The surface this binder covers is built mostly from strands, with helices and loops at its margins. It mixes nonpolar side chains and exposed backbone with a scattering of acidic and basic groups. It belongs to a PUA domain-containing protein from Thermoplasmata, and the binder is an antibody Fv.

Target sequence: MFKKLKEDDLICRFVIDGNDNKIGESIALDGDILIVKSKNKFLGIPLKHVEDVGKALKVKGLINYDKAEEMGKEWYRRNGGLQVGDSG

Starting Fv: VH: QVQLVQSGAEVKKPGASVKVSCKASGYTFTDYFMNWVRQAPRQGLEWMGMISALVGNTRYAQKFKDRVTMTRDTSTSTVYMELSSLRSEDTAVYYCARGDDIGGPREGLDYWGQGTLVTVSS VL: DIVMTQTPLSLSVTPGQPASISCRSSESLEDPDGETYLYWYLHKPGQPPQLLIYLVSNRASGVPDRFSGSGSGTDFTLKISRVEAEDVGVYYCMQQFDHPLTFGGGTKVEIK

Computed backbone of the complex, before any changes:
């Protein structure tokens, strides 16, 4: 049975690739983009590529890391705060 | 240096709501999740949920999902936990506890507020 | 939900003697990289809970080296090599592998 993805179940989850290697941990949703913290960078991964496999979120298919990093950097620019001084 | 200071004790009637605040200082508020944990008399510790201080996403324990709301105000570095439809079994000490650096390693709930006693009695 | 089971429910310890507390999880707490998400807390009277041990065996800042944690899989142990009066309180294990976060039922440690 295909599991439905619920917004409040998608943060603070381990995220793995197709080979079950850990990519990082989910920290936020930006619309239909999952934001994943991976070491010292942020990745944006479209939810359509994400499957909940119980103890982790699995990214289906090959990950375009350049595009994922680009989306993660854009998300961080909007939400990181310190670069633009919006919140403290 | 890290401090979490909670609002004072509350006495409520069944069916009412309570809103507990937790003001953070001594660290970058938006870098961390904030958790709420309670302890009823003669019982252990019970996790209620968490909120991302950065974006406001929440995750609630299923037991509380229909009755709890967590919010935060980045301008005052404060999180709030509101529990509605109170029952006598909700009598407990409620703690806020700082969780993980967002996206960092899961190093536990390292700093806790002083606790807020909520008493629900008819 | 992951159930955390502690034994014993209480300990009465002669000062200076060792103490050992067991925690068992209903499922493995290990992630794909082999990291294990087991934590120990001490709840002293009149104080909020205090983190003692994170990730099975790492002492939190300021925690004396008489406290040590060990274990793997589903079986974990907190040891106090020489119990002191300041160690009185209720000890909890906790898992942060999956949500909801869950705590053990607690082990009360008293001085005999």
């Amino acid at each position: 049975m295909f599991k439905k993805l619920k917004e409040d179940d998608l943060i603070c989850r381990f995220v793995i690739d197709g080979n079950d290697n850990k990519i990082g941990e989910s920290i936020a949703l930006d619309g239909d983009i999952l934001i994943v913290k991976s070491k010292n960078k942020f990745l944006g991964i479209p939810l359509k590529h994400v499957e909940d496999v119980g103890k982790a979120l699995k990214v289906k298919g090959l990950i375009n890391y350049d595009k994922a990093e680009e989306m993660g950097k854009e998300w961080y620019r909007r939400n990181g705060g310190l670069q633009v001084g919006d919140s403290g | 240096q890290v401090q979490l200071v909670q609002s004072g004790a509350e006495v409520k009637k069944p069916g009412a709501s309570v809103k507990v605040s937790c003001k953070a200082s001594g660290y970058t508020f938006t870098d961390y999740f904030m958790n709420w944990v309670r302890q009823a008399p003669r019982q252990g510790l019970e996790w209620m949920g968490m909120i991302s201080a950065l974006v406001g996403n929440t995750r609630y324990a299923q037991k509380f999902k229909d009755r709890v709301t967590m919010t935060r105000d980045t301008s005052t570095s404060t999180v709030y936990m509101e529990l509605s439809s109170l029952r006598s079994e909700d009598t407990a000490v409620y703690y806020c506890a700082r969780g993980d650096d967002i996206g960092g390693p899961r190093e536990g709930l390292d700093y806790w507020g002083q606790g807020t006693l909520v008493t629900v009695s008819s | 939900d992951i159930v955390m089971t502690q034994t014993p429910l209480s300990l009465s310890v002669t000062p200076g003697q060792p103490a050992s507390i067991s925690c068992r999880s209903s499922e493995s707490l290990e992630d794909p990289d082999g990291e294990t998400y087991l934590y120990w807390y001490l709840h002293k009277p009149g104080q909020p809970p205090q983190l003692l041990i994170y990730l099975v065996s790492n002492r939190a800042s300021g925690v004396p080296d008489r406290f040590s944690g060990s274990g793997s899989g589903t079986d974990f142990t907190l040891k106090i090599s020489r119990v002191e009066a300041e160690d009185v309180g209720v000890y909890y294990c906790m898992q942060q592998f999956d949500h909801p976060l869950t705590f053990g039922g607690g082990t009360k440690v008293e001085i005999k």

All structures here are computed, and every shift in binding is a prediction, not a measurement. Binder residues carry H: for the heavy chain or L: for the light chain, while target residues have no prefix. Numbering runs sequentially along each chain.

In the starting model, the heavy chain's CDR-H2 loop lies by Ile11 and Trp75, and CDR-H3 reaches Cys12, Phe14, Glu25 and Ile27. The light chain gathers around Phe14 and offers acidic side chains to Lys22 and Lys55. This design is the running best until a variant outperforms it.

With glutamine in place of H:Asn57, in CDR-H2, predicted affinity is much higher. The asparagine rests against Ile11, whereas the glutamine lies against Leu29 and hydrogen bonds to its backbone. One extra methylene probably lets the same amide group reach this strand comfortably while adding some packing. The variant becomes the running best.

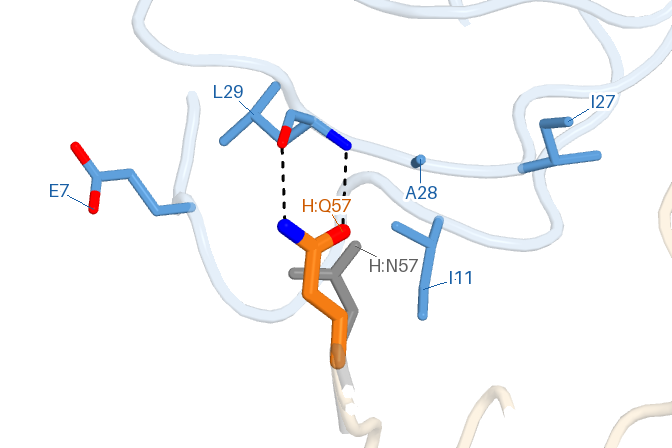
Glutamine (orange) in place of H:Asn57 (gray), with target residues in blue, including Ile11, Ala28 and Leu29. Only one of the repeated predictions is pictured each time, with dashes for its possible hydrogen bonds; some don't hold up in repeat predictions, and the text doesn't count them.

Threonine in place of H:Asp100, in CDR-H3, leaves predicted affinity about the same. Neither residue keeps a stable contact with the target, so removing the charge has little to disturb. The framework residue H:Lys65 settles against Asp8 without evident benefit, and the aspartate stays.

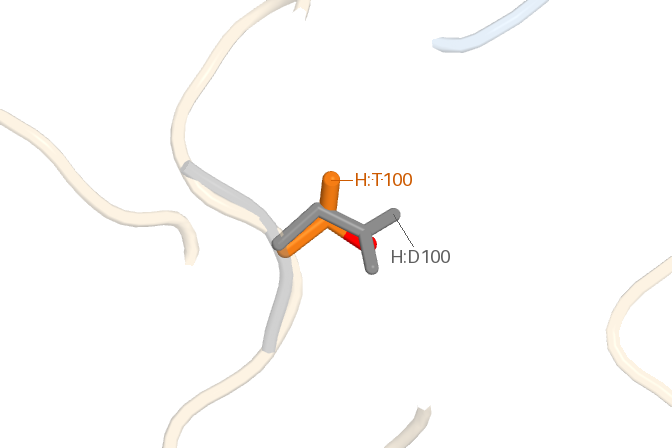
Threonine in place of H:Asp100, with no target residue near enough to draw.

The modelled interface deteriorates sharply with leucine in place of H:Arg59. This CDR-H2 arginine hydrogen bonds to the backbone of Ile11, although it sits near the positive charge of Arg13. With leucine, the Fv cannot be placed reliably on the target. A shorter, nonpolar side chain cannot supply that bond, which seems to matter more than relief from charge repulsion.

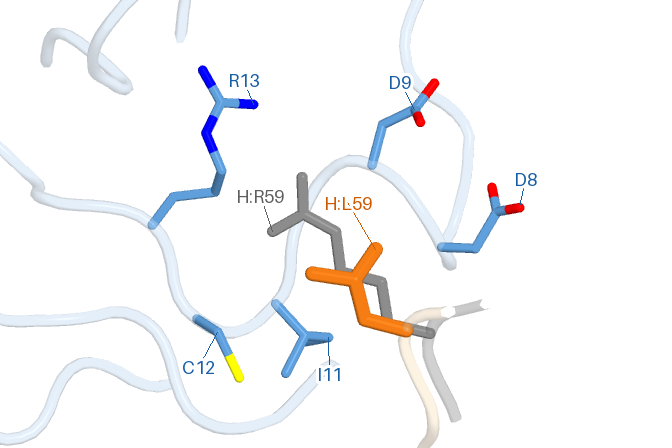
Leucine in place of H:Arg59, shown with Ile11, Cys12 and Arg13.

Tryptophan in place of L:Phe97, in CDR-L3, makes no appreciable difference to predicted affinity. Both rings lie against Phe14, and the larger one also reaches Lys55. Elsewhere, H:Val55 gains packing with Ala28 and L:Asp98 with Lys55, while H:Arg106 loses its packing with Glu25. Extra contact need not mean a better design, and the phenylalanine remains.

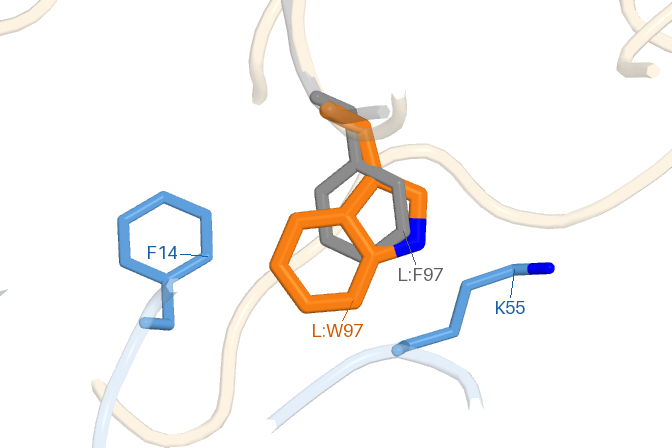
Tryptophan in place of L:Phe97, beside Phe14 and Lys55.

Predicted affinity is far lower with glutamate in place of H:Arg106. From CDR-H3, the arginine hydrogen bonds to the Cys12 backbone, presses against Phe14 and Glu25, and forms a salt bridge with Glu25. The variant has no dependable docked arrangement from which to read contacts. Reversing the charge would plausibly turn attraction to Glu25 into repulsion, besides removing a hydrogen bond donor.

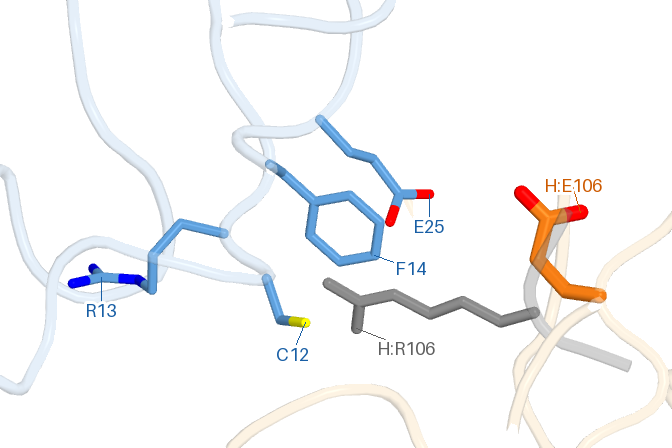
Glutamate in place of H:Arg106, overlaid on the earlier design's pose, with Cys12, Phe14 and Glu25.

With aspartate in place of L:Glu27, in CDR-L1, the modelled interface holds steady. The shorter acid still forms a salt bridge with Lys55, although L:Asp98 loses its own bridge to that lysine. Either acid appears adequate opposite this flexible partner, and the running best keeps glutamate.

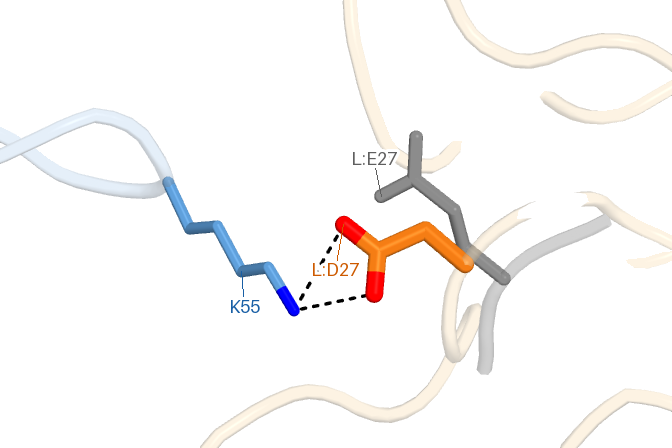
Aspartate in place of L:Glu27, next to Lys55.

Alanine in place of H:Val55, in CDR-H2, makes the modelled interface deteriorate severely. Valine only grazes Ala28, Trp75 and Asn79, and alanine is similarly marginal against Ile27, Ala28 and Trp75. Farther off, H:Ile102 picks up Lys37 and H:Arg106 stops packing against Glu25. The branched side chain may fill space or support the loop, but these contacts do not explain so large a loss.

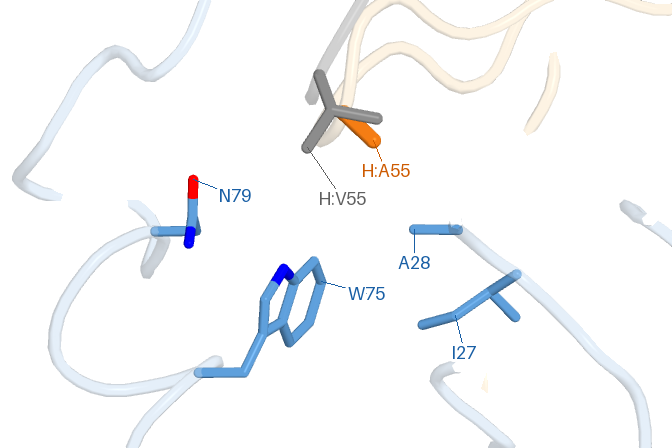
Alanine in place of H:Val55, among Ile27, Ala28, Trp75 and Asn79.

Predicted affinity is essentially unchanged by serine in place of H:Thr30. This CDR-H1 threonine just brushes Leu82 and Gln83, and serine has no lasting contact at all. The missing methyl group appears to contribute little at this edge of the site. The substitution is not kept.

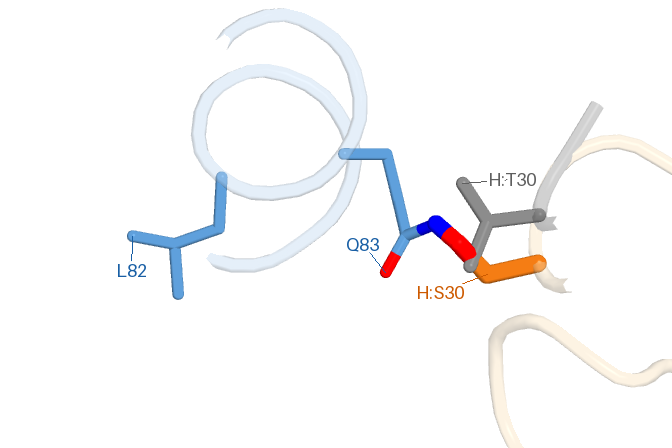
Serine in place of H:Thr30, near Leu82 and Gln83.

With serine in place of H:Asp101, in CDR-H3, the modelled interface improves. The aspartate has no consistent partner on the target, but the serine uses its own backbone to hydrogen bond with Lys37. Its neighbour H:Asp100 gains a salt bridge to the same lysine, and H:Val55 closes against Asn79, while H:Ile102 leaves Ile27. Since the new hydrogen bond comes from the main chain, the benefit may be indirect, with the loop settling differently once one of two adjacent negative charges is gone. The serine joins H:Gln57 in the running best.

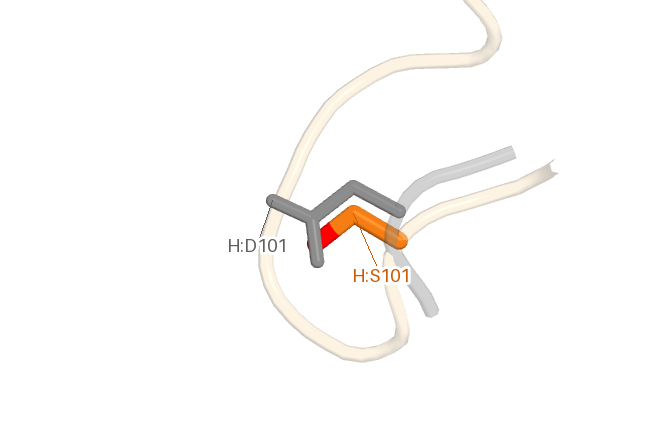
Serine in place of H:Asp101, with no target residue close enough to be drawn.

Phenylalanine in place of L:Tyr37, in CDR-L1, gives lower predicted affinity. The ring still meets Phe14, but without the hydroxyl there is no hydrogen bond to Lys22. Heavy-chain packing also shifts: H:Phe33 gives up Ile27 as H:Ile102 regains it, and CDR-H2 loses Asn79 while gaining Ala28. The missing hydrogen bond is the most direct explanation, though the rearrangement may contribute.

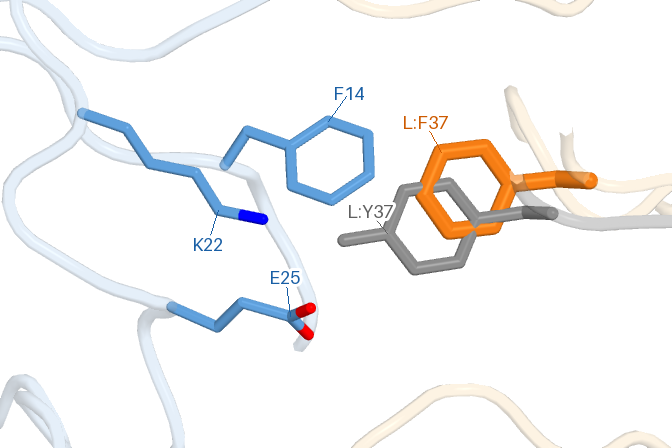
Phenylalanine in place of L:Tyr37, with Phe14, Lys22 and Glu25.

For phenylalanine in place of H:Arg59, predicted affinity is much lower. In the running best, the arginine lies against Ile11 and hydrogen bonds to the backbones of both Ile11 and Cys12. The ring instead rests on Asp9 and Arg13, and packing with Ile27 and Asn79 is lost elsewhere. New contacts, including a salt bridge from H:Lys65 to Asp9, do not compensate. Together with the leucine result, this suggests that nonpolar bulk cannot stand in for a long hydrogen bond donor.

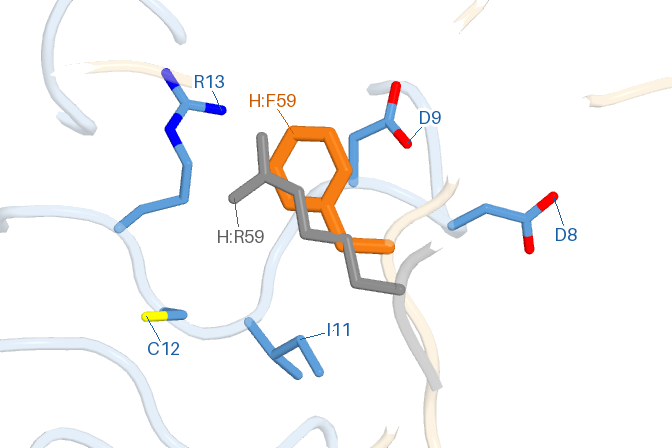
Phenylalanine in place of H:Arg59, alongside Asp9, Ile11, Cys12 and Arg13.

Methionine in place of L:His99, in CDR-L3, leaves the modelled interface neither better nor worse. Both side chains sit against Cys12. The heavy chain adds packing with Asp9, Phe42 and Tyr76, but loses the H:Arg59 bond to Cys12 and the H:Asp100 bridge to Lys37. These changes may roughly cancel, and histidine is retained.

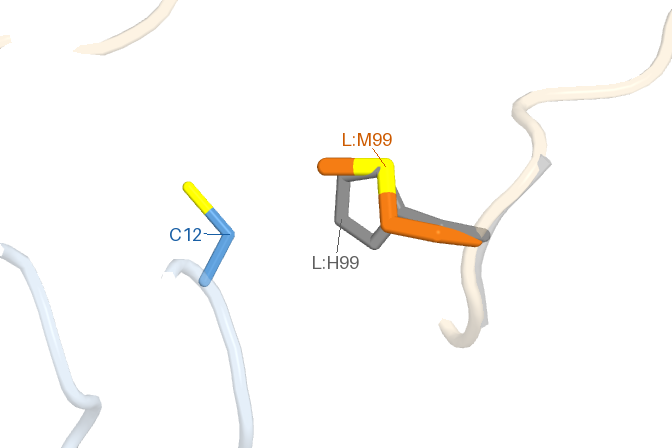
Methionine in place of L:His99, beside Cys12.

With phenylalanine in place of H:Arg106, the modelled interface deteriorates greatly. No trustworthy binding orientation emerges for this variant. An aromatic ring could in principle lie against Phe14, but it can neither donate a hydrogen bond to the Cys12 backbone nor pair with Glu25. Because a neutral replacement also fares so badly, the earlier glutamate result probably reflects the loss of arginine's interactions and not just repulsion.

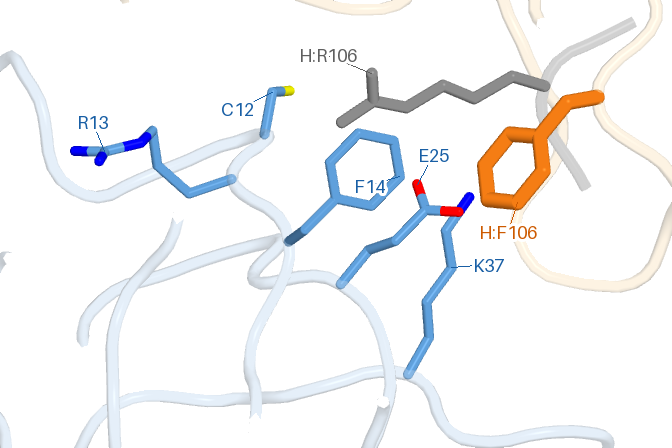
Phenylalanine in place of H:Arg106, overlaid on the earlier design's pose, with Cys12, Phe14, Glu25 and Lys37.

Histidine in place of H:Thr58, in CDR-H2, has little effect on predicted affinity. Either residue only skims Asp8 and Ile11, so the threonine is left as it is. The salt bridge between H:Asp100 and Lys37 again disappears at no clear cost, which suggests that it is not the main benefit of H:Ser101.

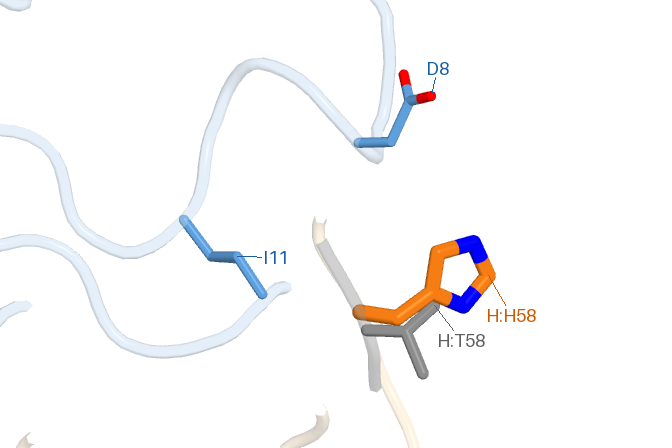
Histidine in place of H:Thr58, near Asp8 and Ile11.

Predicted affinity is higher with threonine in place of H:Gly103, in CDR-H3. Glycine, having no side chain, makes only glancing contact with Lys37, Lys39 and Phe42. Threonine fits against the Phe42 ring. Its small branched side chain probably covers nonpolar surface that glycine leaves open, and may also make the loop less flexible. It is carried into the running best with H:Gln57 and H:Ser101.

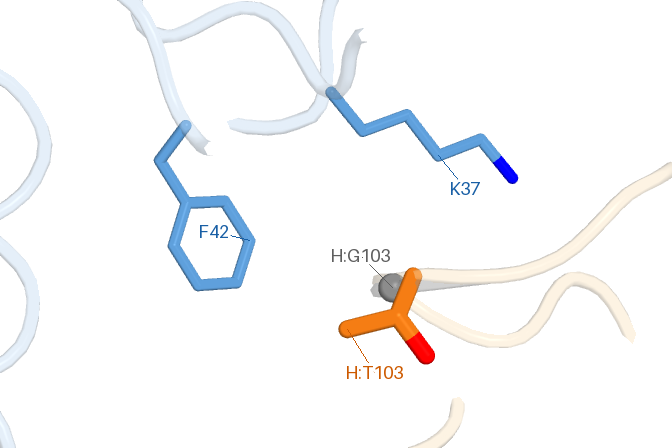
Threonine in place of H:Gly103, with Lys37 and Phe42.

The modelled interface deteriorates with arginine in place of L:Tyr37. Arginine keeps contact with Phe14 and forms a salt bridge with Glu25, but it replaces the hydrogen bond to Lys22 with a nearby like charge. H:Arg106 also loses its hold on Phe14 and the Cys12 backbone, perhaps because the two arginines compete around Glu25. Meanwhile L:Pro32 gains packing with Phe14 and Ile16, and the backbone bond to Lys37 passes from H:Ser101 to H:Thr103. Both replacements for this tyrosine sacrifice the Lys22 hydrogen bond, which strengthens the case for its hydroxyl.

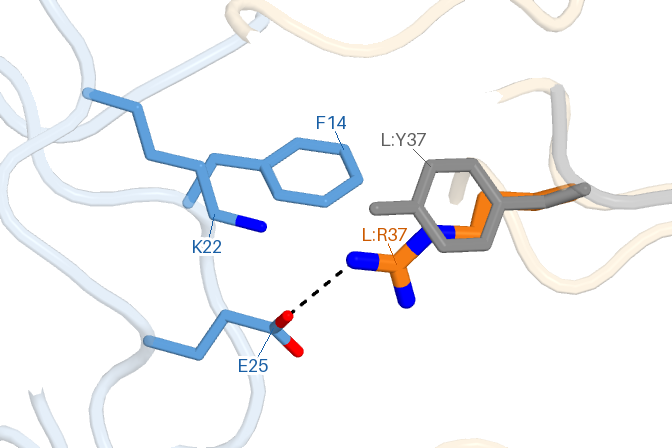
Arginine in place of L:Tyr37, shown with Phe14, Lys22 and Glu25.

Asparagine in place of H:Gln57 restores the starting residue, and predicted affinity is lower. In this setting asparagine does hydrogen bond to the Leu29 backbone, but it leans on Ile11 instead of Leu29. H:Val55 also loses its packing with Trp75, and H:Arg59 its bond to Cys12. Glutamine's advantage therefore seems to go beyond the hydrogen bond: its length may allow both bonding and packing at Leu29 without pulling its neighbours out of position. The glutamine stays.

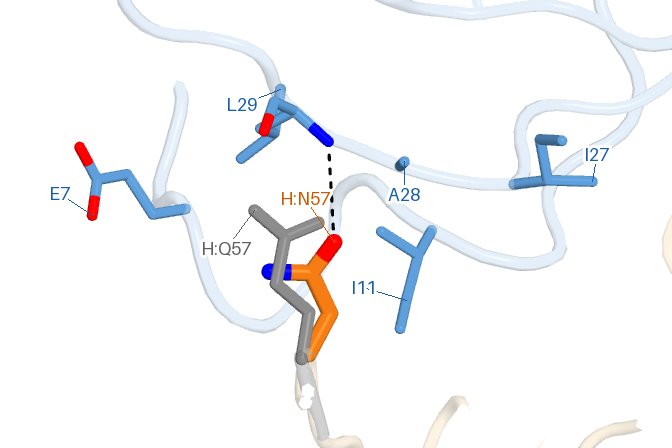
Asparagine in place of H:Gln57, with Ile11, Ala28 and Leu29.

The best design overall has glutamine in place of H:Asn57, serine in place of H:Asp101 and threonine in place of H:Gly103. Its predicted affinity is far higher than that of the starting Fv, and its interface is modelled with confidence.

Final Fv: VH: QVQLVQSGAEVKKPGASVKVSCKASGYTFTDYFMNWVRQAPRQGLEWMGMISALVGQTRYAQKFKDRVTMTRDTSTSTVYMELSSLRSEDTAVYYCARGDSITGPREGLDYWGQGTLVTVSS VL: DIVMTQTPLSLSVTPGQPASISCRSSESLEDPDGETYLYWYLHKPGQPPQLLIYLVSNRASGVPDRFSGSGSGTDFTLKISRVEAEDVGVYYCMQQFDHPLTFGGGTKVEIK

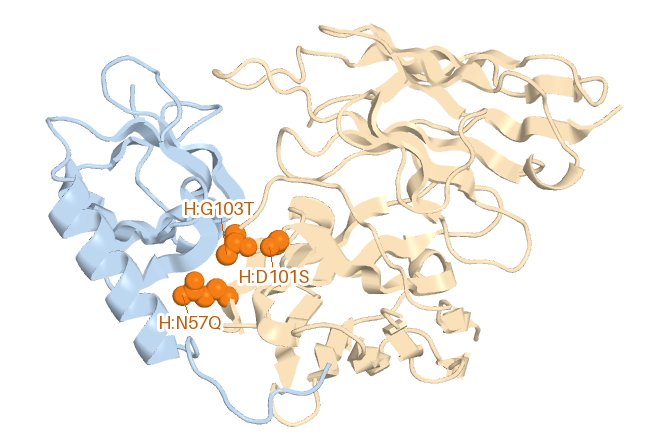
The whole final complex, with the target pale blue, the binder pale orange and side chains that differ from the start as orange spheres.

Against this target, the predictions favor long polar side chains that reach exposed backbone. H:Arg106 bonds to Cys12 while pairing with Glu25, H:Arg59 bonds to Ile11 and Cys12 despite nearby Arg13, and H:Gln57 both bonds to and lies against Leu29. On the light chain, they favor L:Tyr37, with a ring for Phe14 and a hydroxyl for Lys22.

Among the smaller residues, the models prefer valine at H:55 beside Trp75 and Asn79, uncharged serine at H:101 with its backbone available to Lys37, and threonine at H:103 against Phe42. The substitutions tried at H:30, H:58, H:100, L:27, L:97 and L:99 are tolerated but bring no clear predicted gain. The changes to avoid are nonpolar replacements for either arginine, an acid at H:106, shorter side chains at H:55 or H:57, and a residue at L:37 that drops the hydroxyl or brings positive charge up to Lys22.